Side-chain swaps in a nanobody against a Gordonia protein

The target is a helicase associated domain-containing protein from Gordonia: MSSYEKRFEAGIAHLHRYVAVHGSSSPPHGSMINGFRVGSWVGSRRTEYRGGRLSAERIRRIETEFPDWRWTIRTRT

The starting nanobody, numbered sequentially along its chain, is: QVQLQESGGGLVQAGDSLRLSCAASGRISSNIIMGWFRQAPGKEREFVAASDSNNTYRDSVKGRFTISRNNAKNTVYLQMNSLKPEDTAVYYCVALNEYYDSSTDVYRGTLYWGQGTQVTVSS

Folding the sequences together gives this model.
């Protein structure tokens, strides 16, 4: 398994842990869980999605694993 | 895969107690984390409690709710005391099945959700 694939799987696992403790798959930027920068990981996937760089397989995986996942987030002012 | 069976919901009056149970079955790792979430009508789903190496609680339930676990049965309990109308919600059991996959050197985890059990607290 490639280094990129390992990092993707680690992100999925830690986001599940974040959901288990916080109830949301949309952690604020800078959020950490178990030493993992889960907020940055989510942001990176959203950026990849908007740029057409996220594979259909990975899109499907994320949407299946996190029913409350959002590709865009509402910004409070 | 993991299956979750919730029980114990109902209609009670403010100040009453209620005990929720959730049994996990299927492919269960030694590192499974179990807990409870809730969702009131028109609100986002919110964390209530988790049973891992330390019990963690939402601030608004601390001192009133107690999570406990029977590891032999892979069952988690939520004892809810001094119930309030704002505790009214569908309560969901969750299980996080985590393991280290030594064959691929990958950390893995999947979060499973129960179907929910209704708790209604009248004033």

Every structure and outcome here is computed, and none is measured experimentally.

Q: What happens when the binder's CDR3 loop takes two swaps, Val106 to Asn and Thr110 to Tyr?

A: The variant scores below the starting design, which remains the baseline. Val106 rests against target Met1, Lys6 and Glu9, while Thr110 only grazes target His16. The variant has no reliable modelled pose, so its contacts are unknown. Polar Asn may suit that spot less than Val, or Tyr may crowd its neighbors.

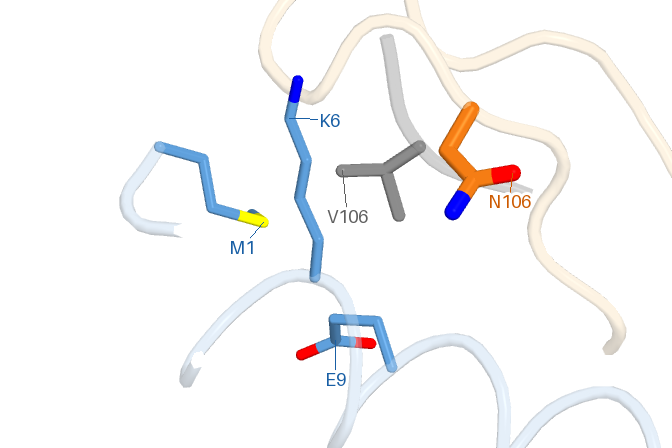
Val106 to Asn beside target Met1, Lys6 and Glu9, with the old side chain gray, the new one orange and target residues blue. These views use one predicted model apiece and draw its polar contacts as dashes; some don't hold up in repeat predictions, and the text doesn't count them.

Q: How does Tyr107 to Trp, also in CDR3, fare alone?

A: It is predicted to bind worse. Tyr107 lies against Ala13 and His14 on a target helix, and with Trp the binder cannot be placed confidently. Both are aromatic, so Tyr's particular shape or its hydroxyl probably matters.

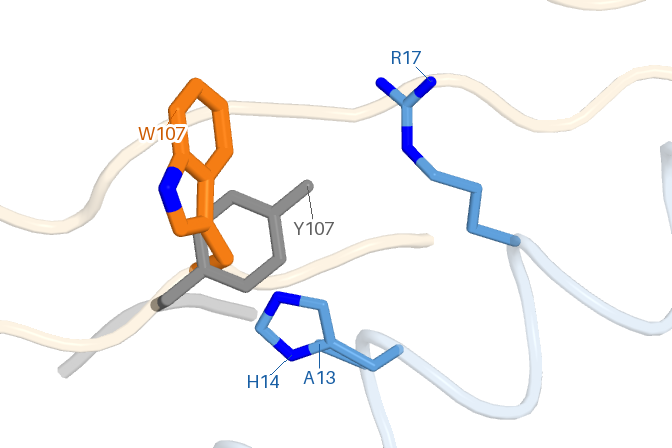
Tyr107 to Trp, with target Ala13, His14 and Arg17.

Q: What about Ile33 to Met in CDR1, plus Thr104 to Val, Tyr107 to Ile and Leu111 to Phe in CDR3?

A: This set falls below the baseline. Originally, Ile33 meets target Arg17, Thr104 brushes target Met1 and Lys6, and Leu111 sits against target His16 and Val19. No dependable pose emerges. Losing the Tyr107 ring could contribute, but the swaps cannot be judged separately.

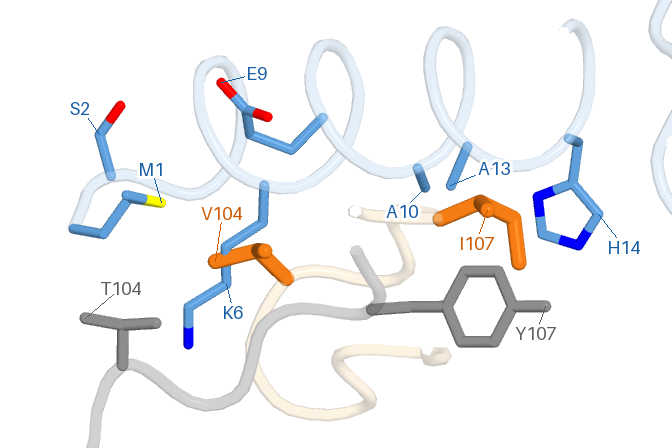
Tyr107 to Ile and Thr104 to Val, laid onto the earlier pose, near target Met1, Lys6, Ala13 and His14.

Q: How does CDR3 respond to Gly109 to Leu with Leu111 to Thr?

A: Predicted binding is weaker. Gly109 skims target Ala13 and His16, where there may be too little room for Leu. Thr111 also offers target His16 and Val19 less hydrophobic surface. With the new pose uncertain, either explanation is possible.

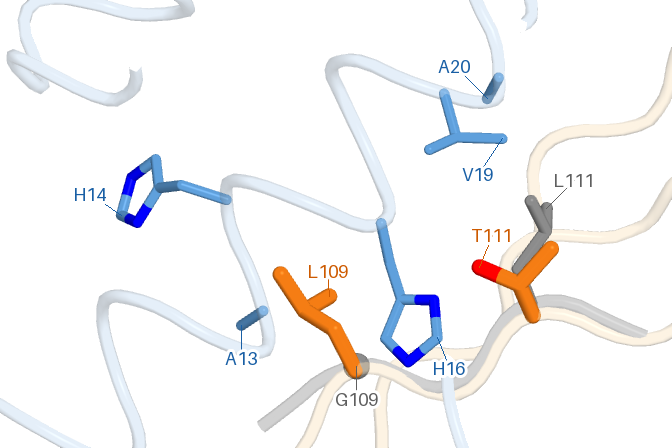
Gly109 to Leu and Leu111 to Thr, laid onto the earlier pose, near target Ala13, His16 and Val19.

Q: What comes of Ile33 to Leu, Tyr107 to Ser, Arg108 to Tyr and Leu111 to Ile?

A: The variant scores below the baseline and has no clear pose. Binder Arg108 forms a salt bridge with target Glu9, which neutral Tyr cannot reproduce, and Ser107 has no ring to cover target Ala13 and His14. These losses seem more consequential than the Leu and Ile exchanges, though nothing isolates them.

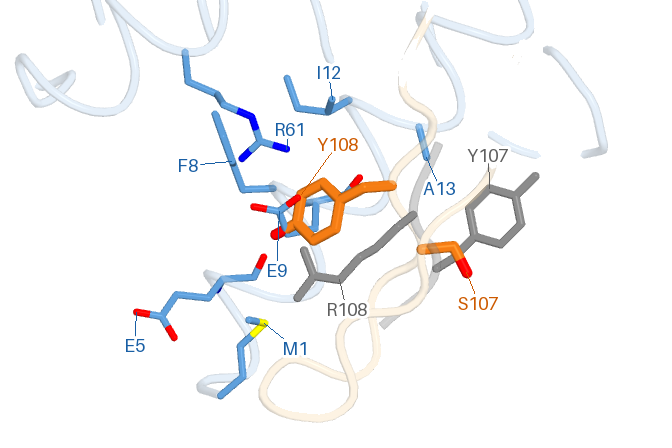
Tyr107 to Ser and Arg108 to Tyr, laid onto the earlier pose, near target Glu9, Ala13 and Arg61.

Q: What does Ala50 to Ser do in CDR2?

A: It is predicted to bind better, and it becomes the baseline. Ala50 makes only slight contact with target Ala20. Ser adds a hydroxyl that hydrogen bonds to the Ala20 backbone, and it also nestles against target Val21. The gain likely comes from reaching a backbone partner with very little added bulk.

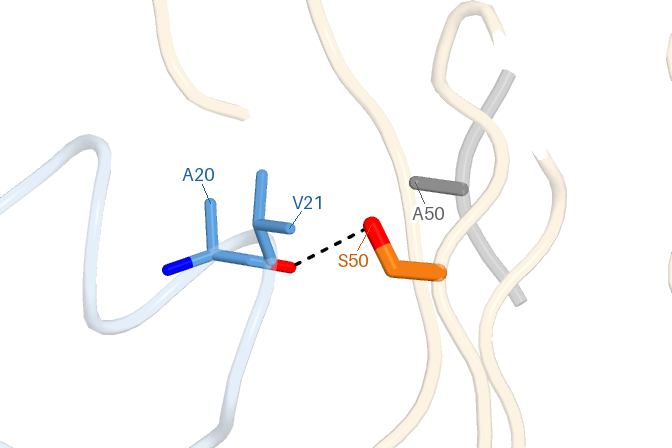
Ala50 to Ser, with target Ala20 and Val21.

Q: How do Leu96 to Ile, Tyr107 to Ile, Gly109 to Leu and Thr110 to Val work together in CDR3?

A: They score far below the Ser50 baseline, with no trustworthy pose. Leu96 spans target His16, Arg17 and Ala20, and Ile, which branches nearer the backbone, may fit there differently. Ile107 and Leu109 have each appeared in a lower-scoring variant already, so there are several suspects.

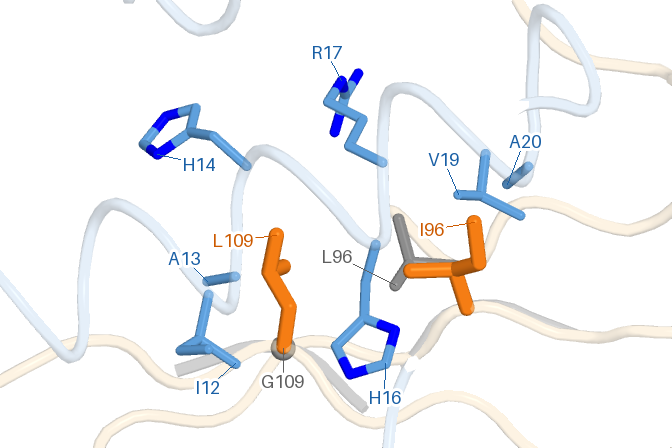
Leu96 to Ile and Gly109 to Leu, laid onto the earlier pose, near target Ala13, His16, Arg17 and Ala20.

Q: And Ile33 to Val, Leu96 to Lys, Tyr100 to Glu and Leu111 to Ala?

A: The prediction is much worse binding, and the pose is unresolved. Lys96 would bring a positive charge toward target Arg17, while Ala111 would give up much of Leu's reach to target His16, Val19 and Ala20. Either could hurt. Binder Tyr100, in CDR3, has no consistent target contact to lose.

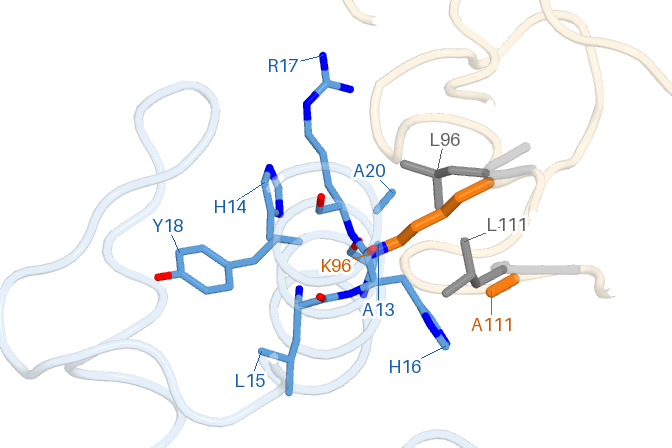
Leu96 to Lys and Leu111 to Ala, laid onto the earlier pose, near target His16, Arg17 and Ala20.

Q: What is the effect of Gly109 to Pro alone?

A: It scores far below the baseline. Gly109 only lightly meets target Ala13 and His16, yet the Pro variant finds no convincing pose. Pro restricts the backbone and removes its amide hydrogen, so it may disturb the loop shape that positions binder Tyr107 and Arg108.

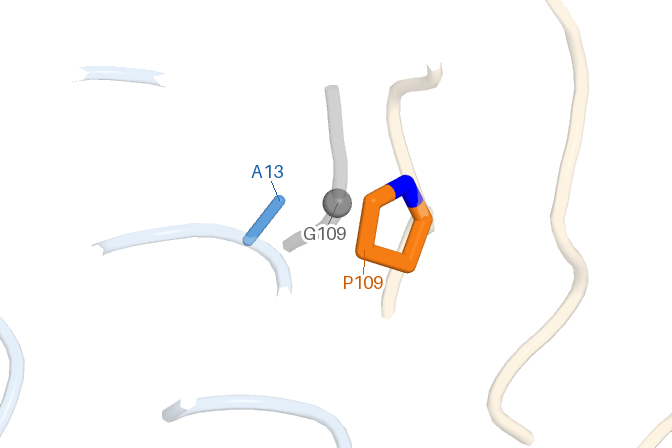
Gly109 to Pro, with target Ala13.

Q: How about Thr104 to Asp in CDR3?

A: Predicted binding improves, and Asp104 joins Ser50 in the baseline. Both Thr and Asp lie against target Met1, so the contacts do not explain the gain. A negative charge near target Lys6 might help, but no new salt bridge appears.

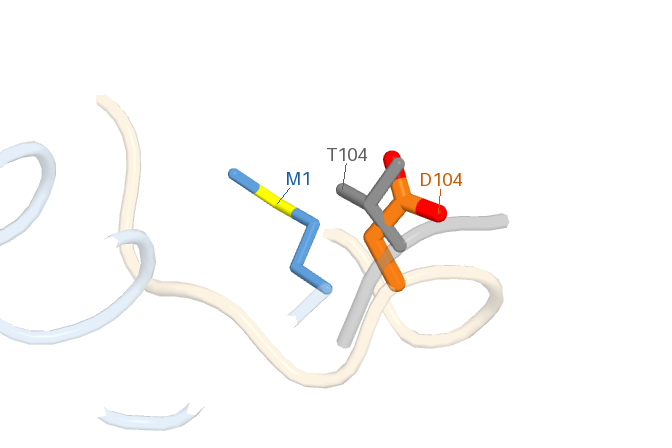
Thr104 to Asp, with target Met1.

Q: What follows from pairing Leu96 to Ile with Val106 to Ala?

A: The pair is predicted to bind far worse. Ile reshapes the side chain facing target His16 and Arg17, and Ala shortens the one facing target Met1, Lys6 and Glu9. Poorer packing at either site is plausible, but there is no firm pose to check.

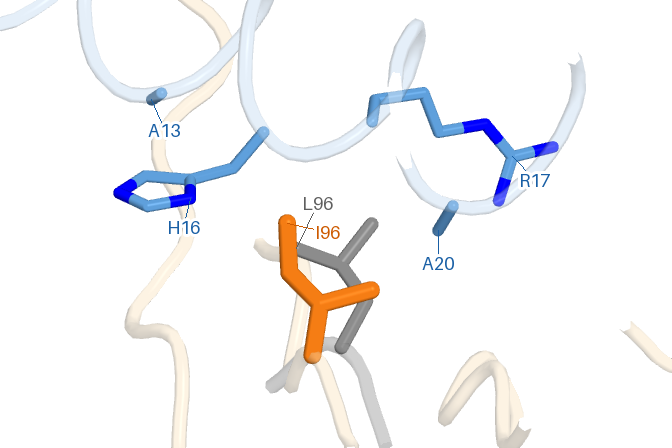
Leu96 to Ile, with target Ala13, His16, Arg17 and Ala20.

Q: What about swaps across all three loops: Ile33 to Val, Thr56 to Asn, Ser102 to Tyr and Gly109 to Ala?

A: This variant scores above the baseline, and all four swaps carry forward. Val33 meets target Ala20 where Ile met Arg17. Ala109 settles against target Ala13, suggesting room for a methyl group. Asn56 in CDR2 just brushes target Val21, as Thr did, and position 102 in CDR3 still has no lasting contact.

Elsewhere, binder Ser50 moves its hydrogen bond to the target Val21 backbone. Binder Glu98 stops packing against target Arg17, and binder Leu111 leaves target His16. No single swap can claim the gain.

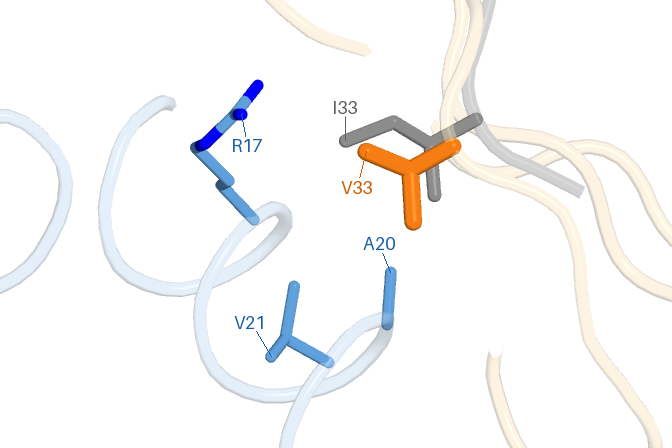
Ile33 to Val, with target Arg17, Ala20 and Val21.

Q: How do Asn56 to Lys, Leu96 to Arg, Asp105 to Gly and Arg108 to Asn fare?

A: They land far below the new baseline, without a credible pose. Gly105 removes the binder's salt bridge to target Lys6, and Arg96 would face the like-charged target Arg17. Both are plausible costs. Binder Asn56 and Arg108 make only marginal contacts in this baseline.

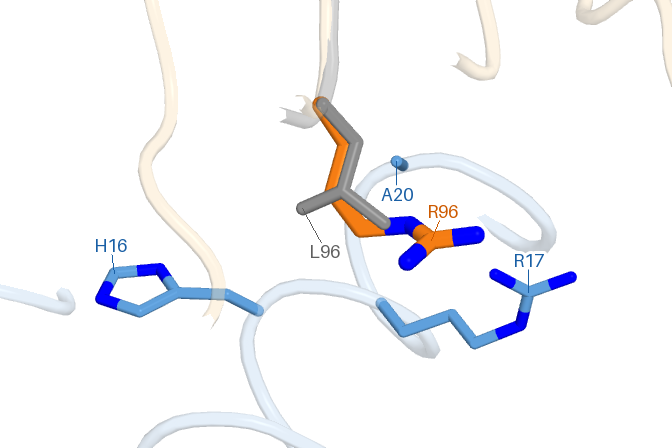
Leu96 to Arg, laid onto the earlier pose, near target His16, Arg17 and Ala20.

Q: What does Ser29 to Phe do in CDR1?

A: Predicted binding is about the same, so Ser29 stays. Neither side chain keeps contact with the target, and the added ring apparently has nothing there to engage.

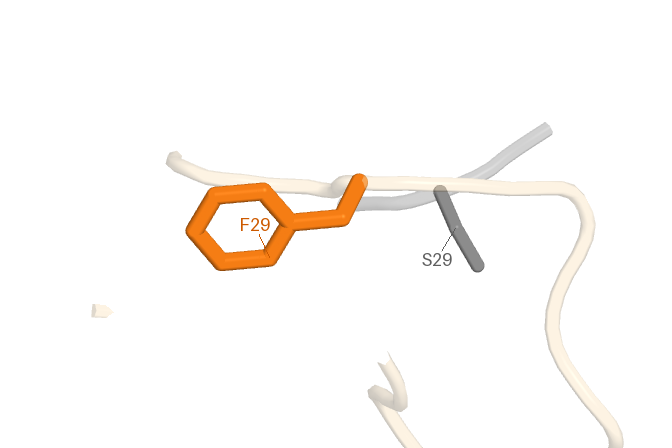
Ser29 to Phe, with the old binder laid onto the new pose and no target residue close enough to draw.

Q: And Asp105 to Glu in CDR3?

A: It scores roughly level with the baseline, which keeps Asp. The longer Glu preserves the salt bridge to target Lys6 but loses the packing against it. Binder Glu98 regains packing with target Arg17, while binder Leu111 loses target Val19. Charge seems to matter more than exact length here.

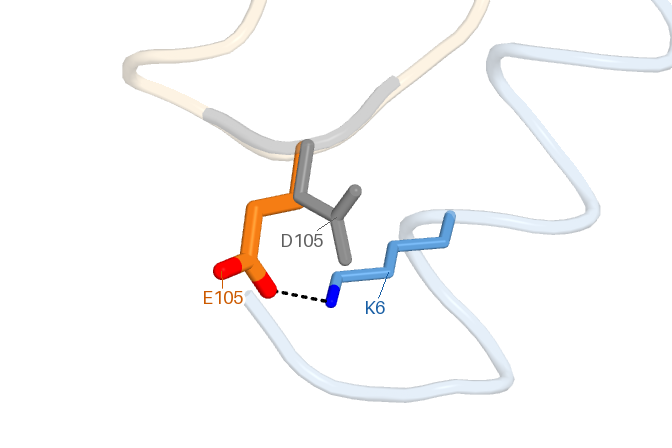
Asp105 to Glu, with target Lys6.

Q: What happens with Leu96 to Phe and Glu98 to Asp, both in CDR3?

A: The variant is predicted to bind far better and becomes the baseline. Phe96 meets the same target residues as Leu, His16 and Arg17, but offers a broad, flat ring of the kind that often sits well against His and Arg. The shorter Asp98 loses Glu's salt bridge to Arg17 and has no regular contact.

Binder Val33 now reaches target Arg17, binder Leu111 trades target Ala20 for His16, and binder Arg108 comes near the like-charged target Arg61. The ring is a reasonable explanation for the gain, but neither swap is tested alone.

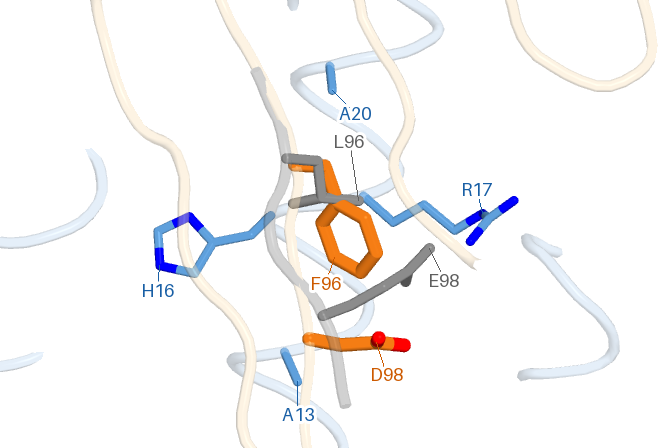
Leu96 to Phe and Glu98 to Asp, with target Ala13, His16, Arg17 and Ala20.

Q: What about Asn56 to Asp, Phe96 to Trp, Asp105 to Arg and Arg108 to Met?

A: The combination scores far below the baseline, and its pose is uncertain. Arg105 would replace attraction to target Lys6 with repulsion, and Met108 cannot keep the salt bridge to target Glu9. Trp96 may be too large, while Asp56 adds charge at a glancing contact with target Val21 and His22. Their separate effects are unknown.

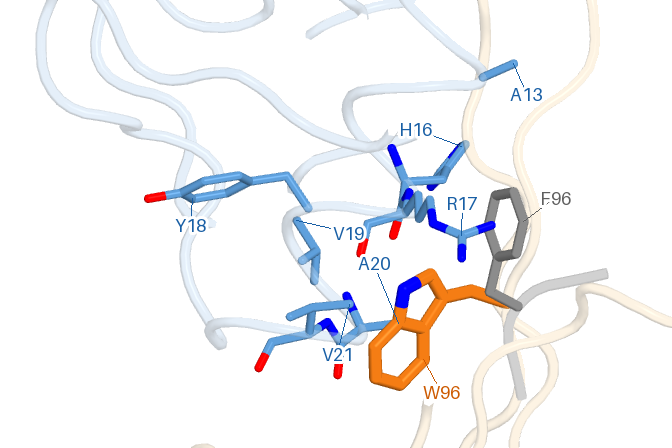
Phe96 to Trp, laid onto the earlier pose, near target His16, Arg17 and Ala20.

The best design overall carries Val33, Ser50, Asn56, Phe96, Asp98, Tyr102, Asp104 and Ala109. It scores far above the start, with a confidently predicted interface.

Its sequence is: QVQLQESGGGLVQAGDSLRLSCAASGRISSNIVMGWFRQAPGKEREFVASSDSNNNYRDSVKGRFTISRNNAKNTVYLQMNSLKPEDTAVYYCVAFNDYYDYSDDVYRATLYWGQGTQVTVSS

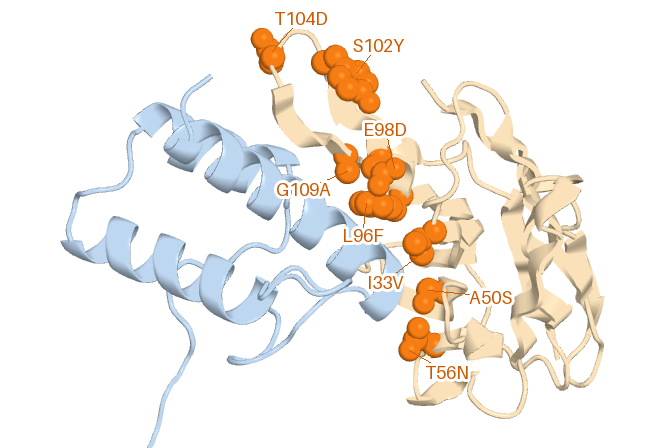
The final complex, with the target pale blue, the binder pale orange and side chains that differ from the start as orange spheres.

Against this mostly helical site, the predictions favor close packing with a few matched polar groups. In CDR3, that means aromatic Phe96 against target His16 and Arg17, Tyr107 against Ala13 and His14, small Ala109 against Ala13, and hydrophobic Leu111 against His16 and Val19. Binder Val106 covers target Met1, Lys6 and Glu9, with Asp104 also at Met1. An acidic side chain at binder position 105 pairs with target Lys6, and binder Arg108 pairs with Glu9.

Outside CDR3, the favored design has small, polar Ser50 bonding to the target Val21 backbone, with Asp52 alongside. Binder Val33 rests against target Arg17, to which Asn31 makes a backbone hydrogen bond. The framework's Phe47 covers target Val21 through Gly23, and Phe37 also meets Gly23.

The clearest swaps to avoid are Trp107 and Pro109, each predicted to bind worse alone. Positive charge at binder position 96, losing the acid at 105, bulk at 109, and replacing Val106, Arg108 or Leu111 also look unfavorable, though that evidence comes only from combined swaps.